Side-chain changes in a minibinder against a bacterial 2'-5' RNA ligase family protein

A tryptophan projects from a helix of the target, a bacterial 2'-5' RNA ligase family protein, into a group of aromatic residues on the starting minibinder. The structures here are models, and every effect on binding is a prediction drawn from them.

Target sequence: MLMFPKRFRVPKAYRHPRFLLLPATPAQAVVEFVAMLREREQLHQLFRPNDIWPSAHFSLSQHEGDLEWQQSEFLAKRSFAYGLWSPDREPQFWGGVYLYPSVLPEVAVELFFWKVAEAPITDEELETQLRDWLARVWQWPEPRLPGREVPWAEWPGVTYPW

Starting binder: SDLRRLLRKAKKELEVIRSILDALDSLDGEMPESLPDEIADSPLAELDEDAEPSDSPYNPFDLTNPESSAYRFAVKYPGLYGLGQ

The predicted pose of the binder on its target:
Amino acid sequence: MLMFPKRFRVPKAYRHPRFLLLPATPAQAVVEFVAMLREREQLHQLFRPNDIWPSAHFSLSQHEGDLEWQQSEFLAKRSFAYGLWSPDREPQFWGGVYLYPSVLPEVAVELFFWKVAEAPITDEELETQLRDWLARVWQWPEPRLPGREVPWAEWPGVTYPW
Amino acid sequence: SDLRRLLRKAKKELEVIRSILDALDSLDGEMPESLPDEIADSPLAELDEDAEPSDSPYNPFDLTNPESSAYRFAVKYPGLYGLGQ
């Protein structure tokens, strides 16, 4: 279960010079769906090793439903999904950022993200900025990044193919 | 599906995003990292005026569907979400 500072208000935006985070809602359904279809191979490695999601039959309607799930989770403060956007006045959708709980009691938050290849920020640069944001705003200075900072095979919080 | 319908839907979605950005700009360059509640809580149902009649059976809360968000969270985070209890 995610733990918050006293009187914490969940950020409803993060405006950075290199990118913009906005809560994931169905308002990003079409632009995100298109990006996900292009990036399907990396998504299979994002939340689990060799994930079946998104399936070959993944549809816009399914994605809209998943965004409703993400919004429901956000409002309930159980898990948080953000859309990643370009920082300009005509923003382009670039990917997703996810702050999830962990079954490991010593892990305050699991951080996941993906982006399109066109985004002019590297994975390493983005990770650095997200870690800074989590430390400063959420008071989570030690997020874990399963599959990214530590190989999935070494991550104790997942049992596969279970 | 009708490409024109998808393009209209994307345009309406981006209008919502742009209105959020306009609100951020009107609060000036010292904007806090979060939006005011009245701007960020705009109901998306009002933006779905061009929604096609839905016959989709997909339910993201369906714990019997291995592709649903609910199932995937329950498997990945047992004890925090229902399925692994």
């Amino acid at each position: 279960m995610l733990m918050f500072p006293k009187r914490f208000r969940v950020p409803k935006a993060y405006r950075h010079p290199r990118f913009l985070l906005l809560p994931a809602t169905p308002a990003q359904a079409v632009v995100e769906f298109v990006a996900m279809l292009r990036e399907r191979e990396q998504l299979h490695q994002l939340f689990r090793p060799n994930d079946i999601w998104p399936s070959a039959h993944f549809s816009l309607s399914q994605h809209e439903g998943d965004l409703e799930w993400q919004q429901s989770e956000f409002l309930a403060k159980r898990s948080f999904a953000y859309g990643l956007w370009s920082p300009d006045r005509e923003p382009q959708f670039w990917g997703g950022v996810y702050l999830y709980p962990s079954v490991l009691p010593e892990v305050a938050v699991e951080l996941f993200f993906w982006k399109v290849a066109e985004a002019p920020i590297t994975d390493e640069e983005l990770e650095t900025q997200l870690r800074d944001w989590l430390a400063r705003v959420w008071q989570w200075p030690e997020p874990r990044l399963p599959g990214r900072e530590v190989p999935w095979a070494e991550w104790p919080g997942v049992t596969y193919p279970w | 599906s009708d490409l024109r319908r998808l393009l209209r839907k994307a345009k309406k979605e981006l209008e919502v995003i742009r209105s959020i950005l306009d609100a951020l700009d009107s609060l000036d360059g010292e904007m806090p990292e979060s939006l005011p509640d009245e701007i960020a809580d705009s109901p998306l149902a009002e933006l779905d005026e061009d929604a096609e009649p839905s016959d989709s059976p997909y339910n993201p809360f369906d714990l019997t569907n291995p592709e649903s968000s609910a199932y995937r969270f329950a498997v990945k985070y047992p004890g925090l979400y229902g399925l692994g209890q």

Each step places mutations in the template, the best binder so far, and is judged against it.

Step 1 is L6Q+K9N, in the binder's first helix. Leu6 grazes target Val30 and Leu60, while Lys9 rests against Val30 and forms a salt bridge with target Glu64. The pair is computed to be strongly unfavorable. Gln6 hydrogen-bonds to Glu64, but the short, neutral Asn9 lies against target Ala27, and binder Glu13 loses its hydrogen bonds to the target backbone. These losses may outweigh the new bond.

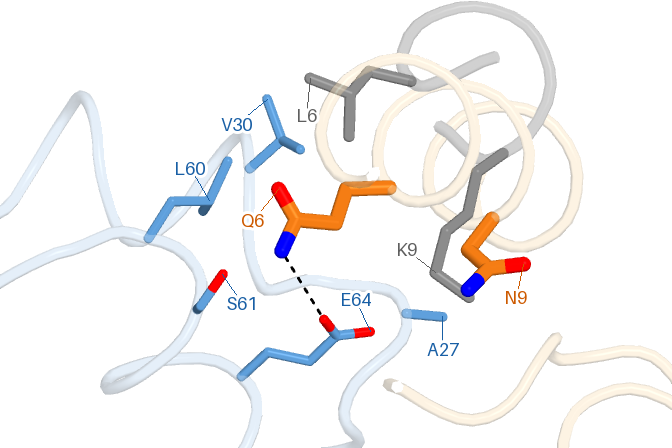
L6Q+K9N near target Val30, Leu60 and Glu64, with the old binder laid onto the new pose; old side chains are gray, new ones orange and target residues blue. These views use one predicted model apiece and draw its polar contacts as dashes; the text follows the consensus of the predictions, so the two can differ.

Step 2 is L24F+F61Y. Leu24, in the first helix, contacts target Arg15, and the loop residue Phe61 contacts target Trp69 and Ser72. The change is computed to be highly favorable and becomes the template. Phe24 spans target Ala13 and Arg15, while Tyr61 stays against Trp69 and hydrogen-bonds to Ser72. Broader packing and a well-placed hydroxyl could both contribute.

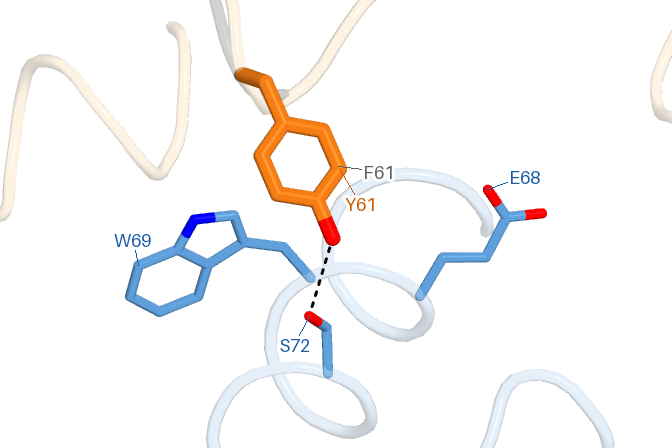
F61Y beside target Trp69 and Ser72.

Step 3 combines L6Q+L21F. In this template Leu6 meets target Leu60 and Glu64, and Leu21, further along the helix, meets target Asp88 and Arg89. The computed effect is very unfavorable. Gln6 keeps only Leu60. Phe21 adds target Leu20, Pro87 and Pro91, but binder Glu13 loses its hold on target Gln28 and Trp85, suggesting that the helix seats differently.

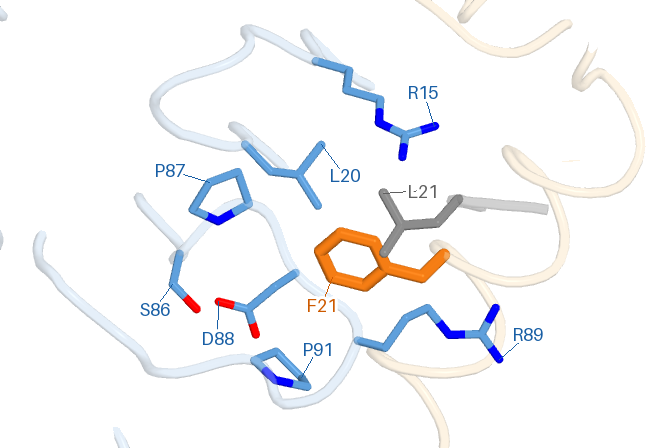
L21F among target Leu20, Pro87, Asp88, Arg89 and Pro91.

Step 4 tests S34T+A51D, both in loops. Ser34 brushes target Ala13, and Ala51 has no lasting target contact. The result is computed to be neutral, so the template stays. Thr34 and Asp51 remain just as peripheral, which probably explains the tolerance.

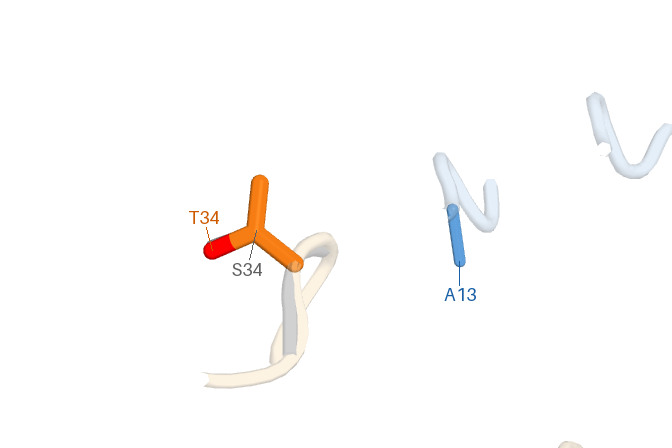
S34T near target Ala13.

Step 5 introduces F24W+D37S. Phe24 covers target Ala13 and Arg15; Asp37, in the second helix, pairs with target Arg9 and touches Lys12. Together they are computed to be unfavorable. Trp24 also reaches target Tyr14, but Ser37 gives up the salt bridge, and binder Pro32 loses its backbone hydrogen bond to Arg15. The larger ring may disturb the neighboring loop, or the lost charge may matter.

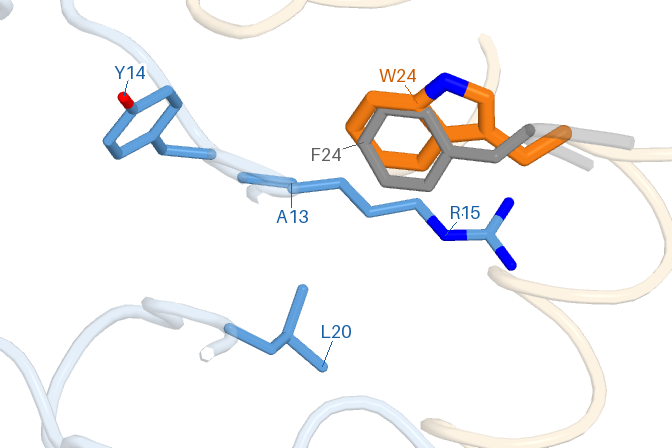
F24W beside target Ala13, Tyr14 and Arg15.

Step 6 is E33N+K76I. The loop residue Glu33 contacts target Tyr14, bonds backbone to backbone with Arg15 and forms a salt bridge with Arg136. Lys76, in the third helix, hydrogen-bonds to the backbone of target Phe47. This variant is computed to be markedly unfavorable. Asn33 keeps the backbone pairing without the salt bridge, and Ile76 only skims target Val103. Removing these polar links is a plausible cause.

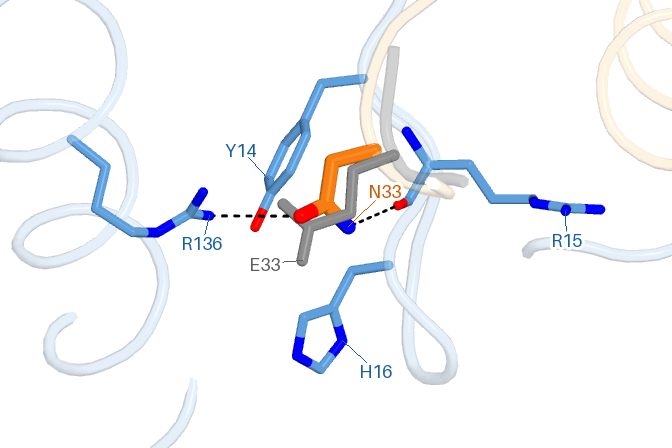
E33N near target Tyr14, Arg15 and Arg136.

Step 7 makes A70V+F73Y in the third helix. Ala70 lightly touches target Trp69, and Phe73 lies against both Trp69 and target Tyr100. The outcome is computed to be unfavorable. Val70 packs more fully against Trp69, but Tyr73 loses Tyr100 and binder Pro60 loses Trp69. This aromatic cluster may have little room for extra atoms.

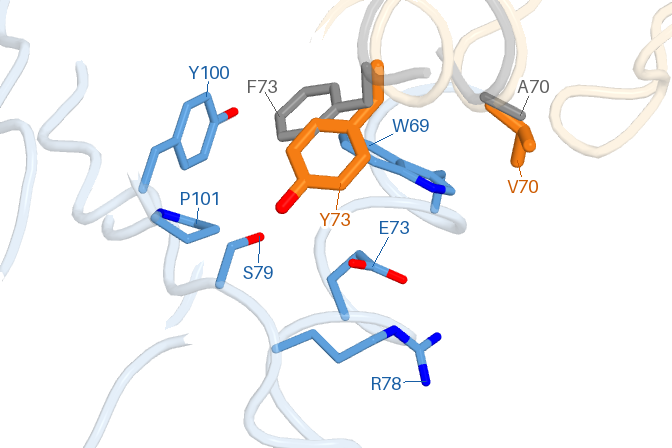
A70V+F73Y around target Trp69 and Tyr100.

Step 8 is D22V+Y81W. Asp22, in the first helix, pairs with target Arg89. Tyr81, in the terminal loop, contacts target Trp69, Glu73 and Arg78 and hydrogen-bonds to Glu73. A strongly unfavorable effect is computed. Val22 cannot form the salt bridge, although binder Asp25 takes up Arg89, and Trp81 loses both Arg78 and the hydrogen bond. Either loss could be responsible.

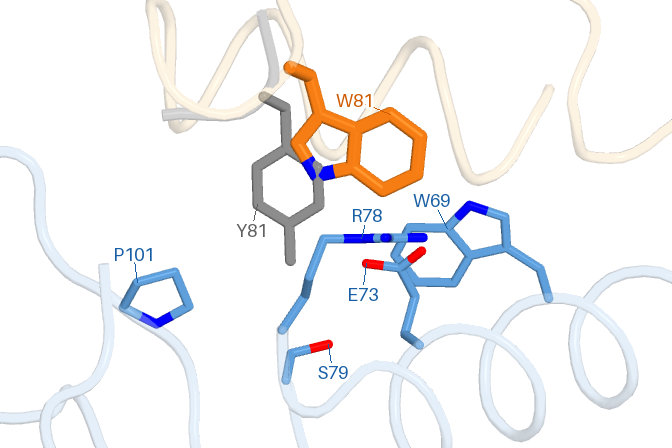
Y81W beside target Trp69, Glu73 and Arg78.

Step 9 applies L21F+M31D. Leu21 sits against target Asp88 and Arg89, and the loop residue Met31 against target Arg15 and Pro17. The combination is computed to be highly unfavorable. Phe21 adds Arg15 and target Pro87, but Asp31 leaves the surface, and binder Pro32 and Glu33 lose their backbone bonds to Arg15. Methionine's flexible, nonpolar chain may help hold this loop in place.

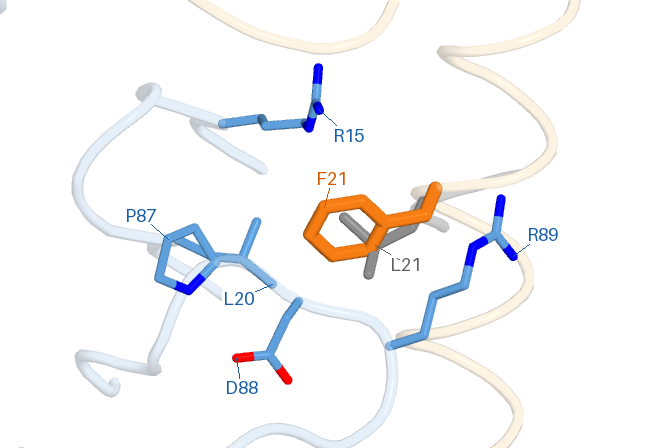
L21F near target Arg15, Pro87, Asp88 and Arg89.

Step 10 changes two loop residues, M31F+P60Y. Met31 contacts target Arg15 and Pro17, while Pro60 lies over target Gly65 and Trp69. The computed result is very unfavorable. The binder shifts on the target, leaving Phe31 at the fringe of Ala13 and Tyr60 without a stable partner. The close approach to a glycine may suit only a compact residue.

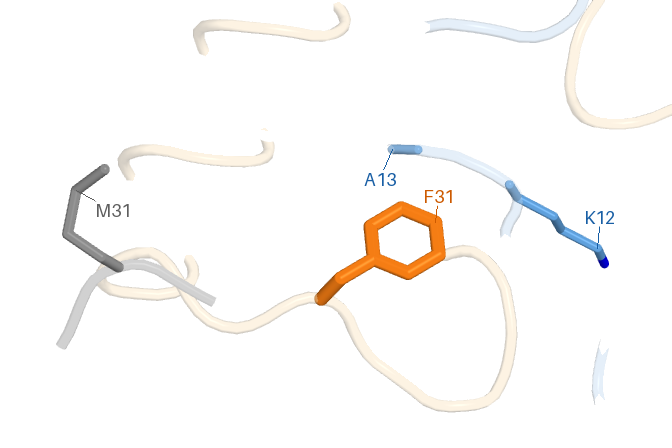
M31F near target Lys12 and Ala13, with the old binder laid onto the new pose.

Step 11 is R18I+Y81F. Arg18, in the first helix, hydrogen-bonds to the backbone of target Arg89 and pairs with Glu90, and Tyr81 donates its hydrogen bond to target Glu73. The pair is computed to be severely unfavorable. No reliable binding arrangement emerges, so new contacts cannot be assigned. Neither replacement can make those polar bonds, which may explain the result.

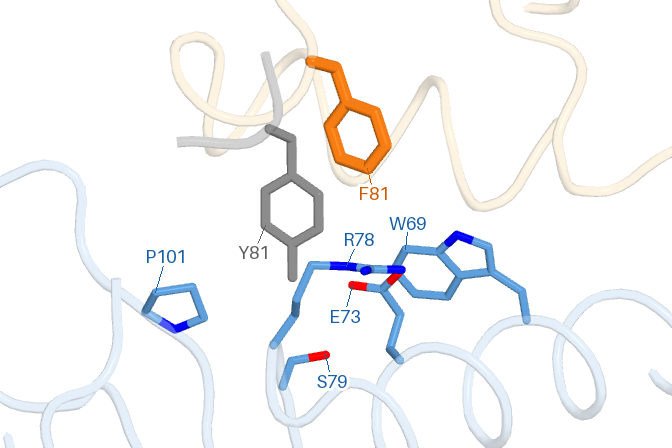
Y81F with target Trp69, Glu73 and Arg78.

Step 12 tests K9Q+Y61F. Lys9 here contacts target Pro26 and Ala27, and Tyr61 contacts target Trp69 and hydrogen-bonds to Ser72. The effect is computed to be strongly unfavorable. Gln9 moves to target Val30, binder Arg5 loses its salt bridge to target Glu64, and Phe61 keeps its packing without the hydrogen bond. Read with step 2, this supports a role for the hydroxyl, though neither step isolates it.

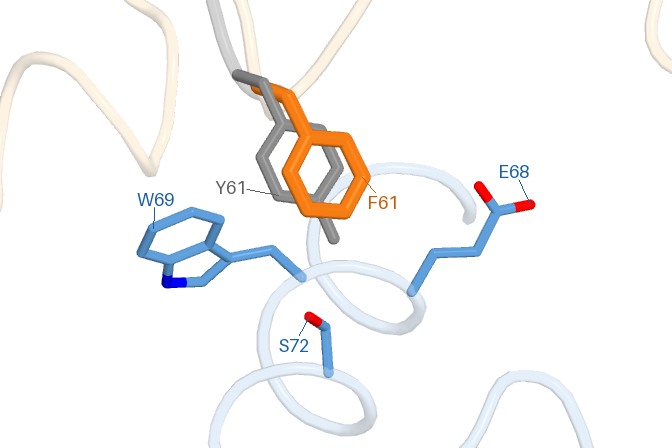
Y61F beside target Trp69 and Ser72.

Step 13 introduces A70L+F73P. Ala70 sits at the edge of target Trp69, and Phe73 bridges Trp69 and target Tyr100. The change is computed to be highly unfavorable. The model cannot place the binder with confidence. Proline removes the ring and probably distorts the third helix, while leucine may crowd the tryptophan.

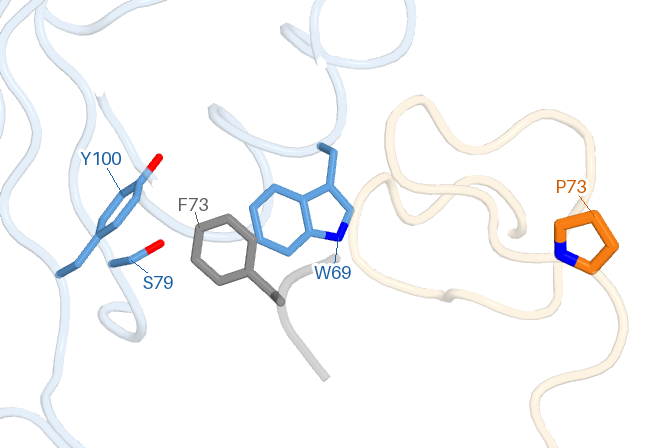
F73P near target Trp69 and Tyr100, with the variant laid onto the template's pose.

Step 14 is D25N+L35I. Asp25, in the first helix, forms a salt bridge with target Arg15, and the loop residue Leu35 grazes target Ala13. These mutations are computed to be markedly unfavorable. Ile35 remains marginal, Asn25 keeps only a neutral hydrogen bond to Arg15, and contacts near the start of the helix rearrange. The missing charge is the likelier cause.

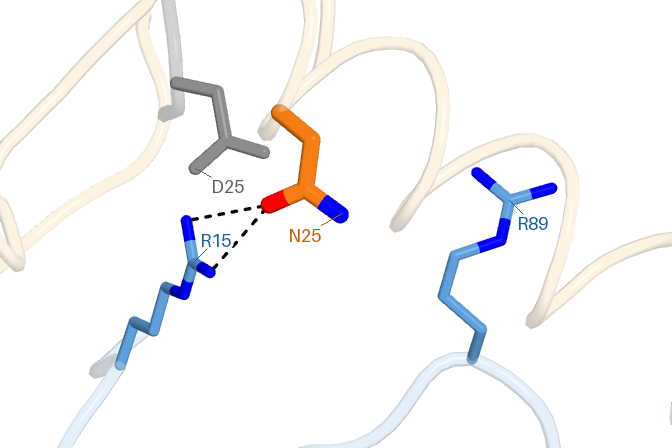
D25N near target Arg15 and Arg89.

Step 15 combines L6Q+P43L. Leu6 contacts target Leu60 and Glu64, and Pro43, in the second helix, has no steady partner on the target. The variant is computed to be favorable and becomes the template. Gln6 keeps both contacts and hydrogen-bonds to Glu64, which binder Lys9 now also engages. Leu43 stays off the interface but may steady its helix. Because L6Q also appears in the unfavorable steps 1 and 3, it cannot take the credit alone.

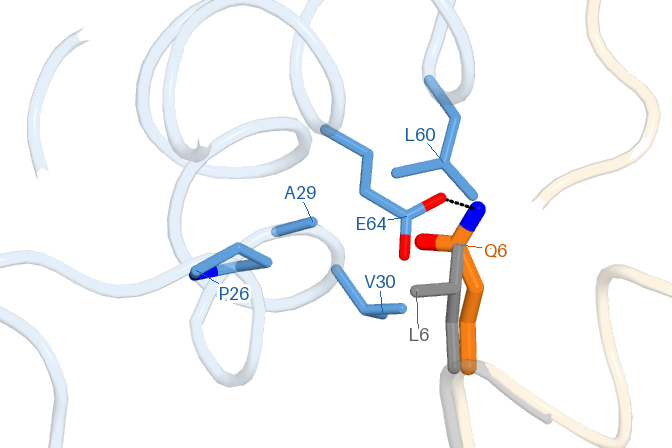
L6Q beside target Leu60 and Glu64.

Step 16 is L14M+L80I. Leu14, in the first helix, touches target Pro91, and Leu80, in the terminal loop, touches target Pro101. The exchange is computed to be neutral, and the template is kept. Met14 adds target Trp85 and Ile80 retains Pro101, suggesting that similar nonpolar side chains serve equally well here.

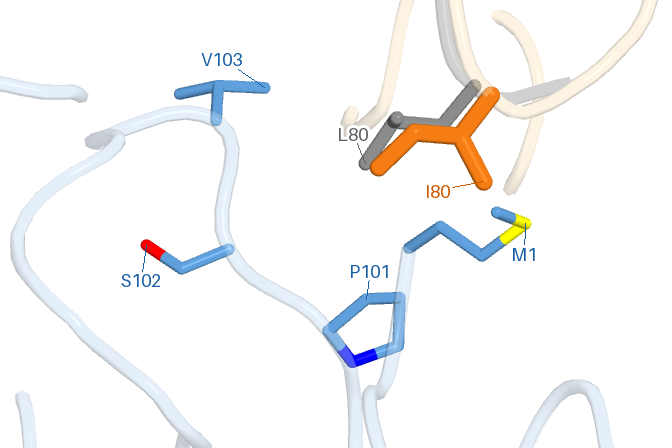
L80I beside target Pro101.

The best design comes from step 15 and carries L6Q+L24F+P43L+F61Y. It is predicted to bind far better than the starting design, through a confidently modeled interface.

Final binder: SDLRRQLRKAKKELEVIRSILDAFDSLDGEMPESLPDEIADSLLAELDEDAEPSDSPYNPYDLTNPESSAYRFAVKYPGLYGLGQ

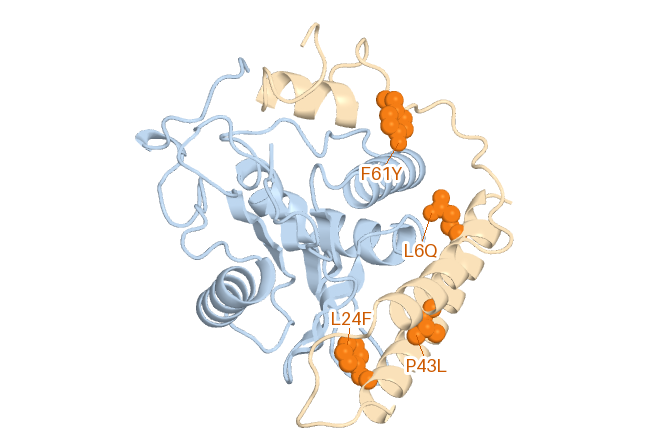
The final complex, with the target pale blue, the binder pale orange and side chains that differ from the start shown as orange spheres.

The predictions favor a closely fitted cluster around target Trp69, although paired mutations leave individual contributions uncertain. The binder supplies compact Pro60 and Ala70, Phe73 reaching target Tyr100, and tyrosines at 61 and 81 whose hydroxyls meet target Ser72 and Glu73. Around target Arg15 they favor phenylalanine at binder position 24, flexible Met31 and acidic Asp25, with the adjoining loop bonded to the target backbone.

Elsewhere the preferred binder keeps acids at 22, 33 and 37 facing target arginines, Arg18 and Lys76 bonding to the target backbone, and Gln6 with Arg5 and Lys9 at target Glu64. Binder positions 14, 34, 51 and 80 appear tolerant of the changes tried. The predictions argue against neutralizing the charged contacts, removing the tyrosine hydroxyls, putting proline in the third helix, or adding bulk at 21, 60, 70 or 73.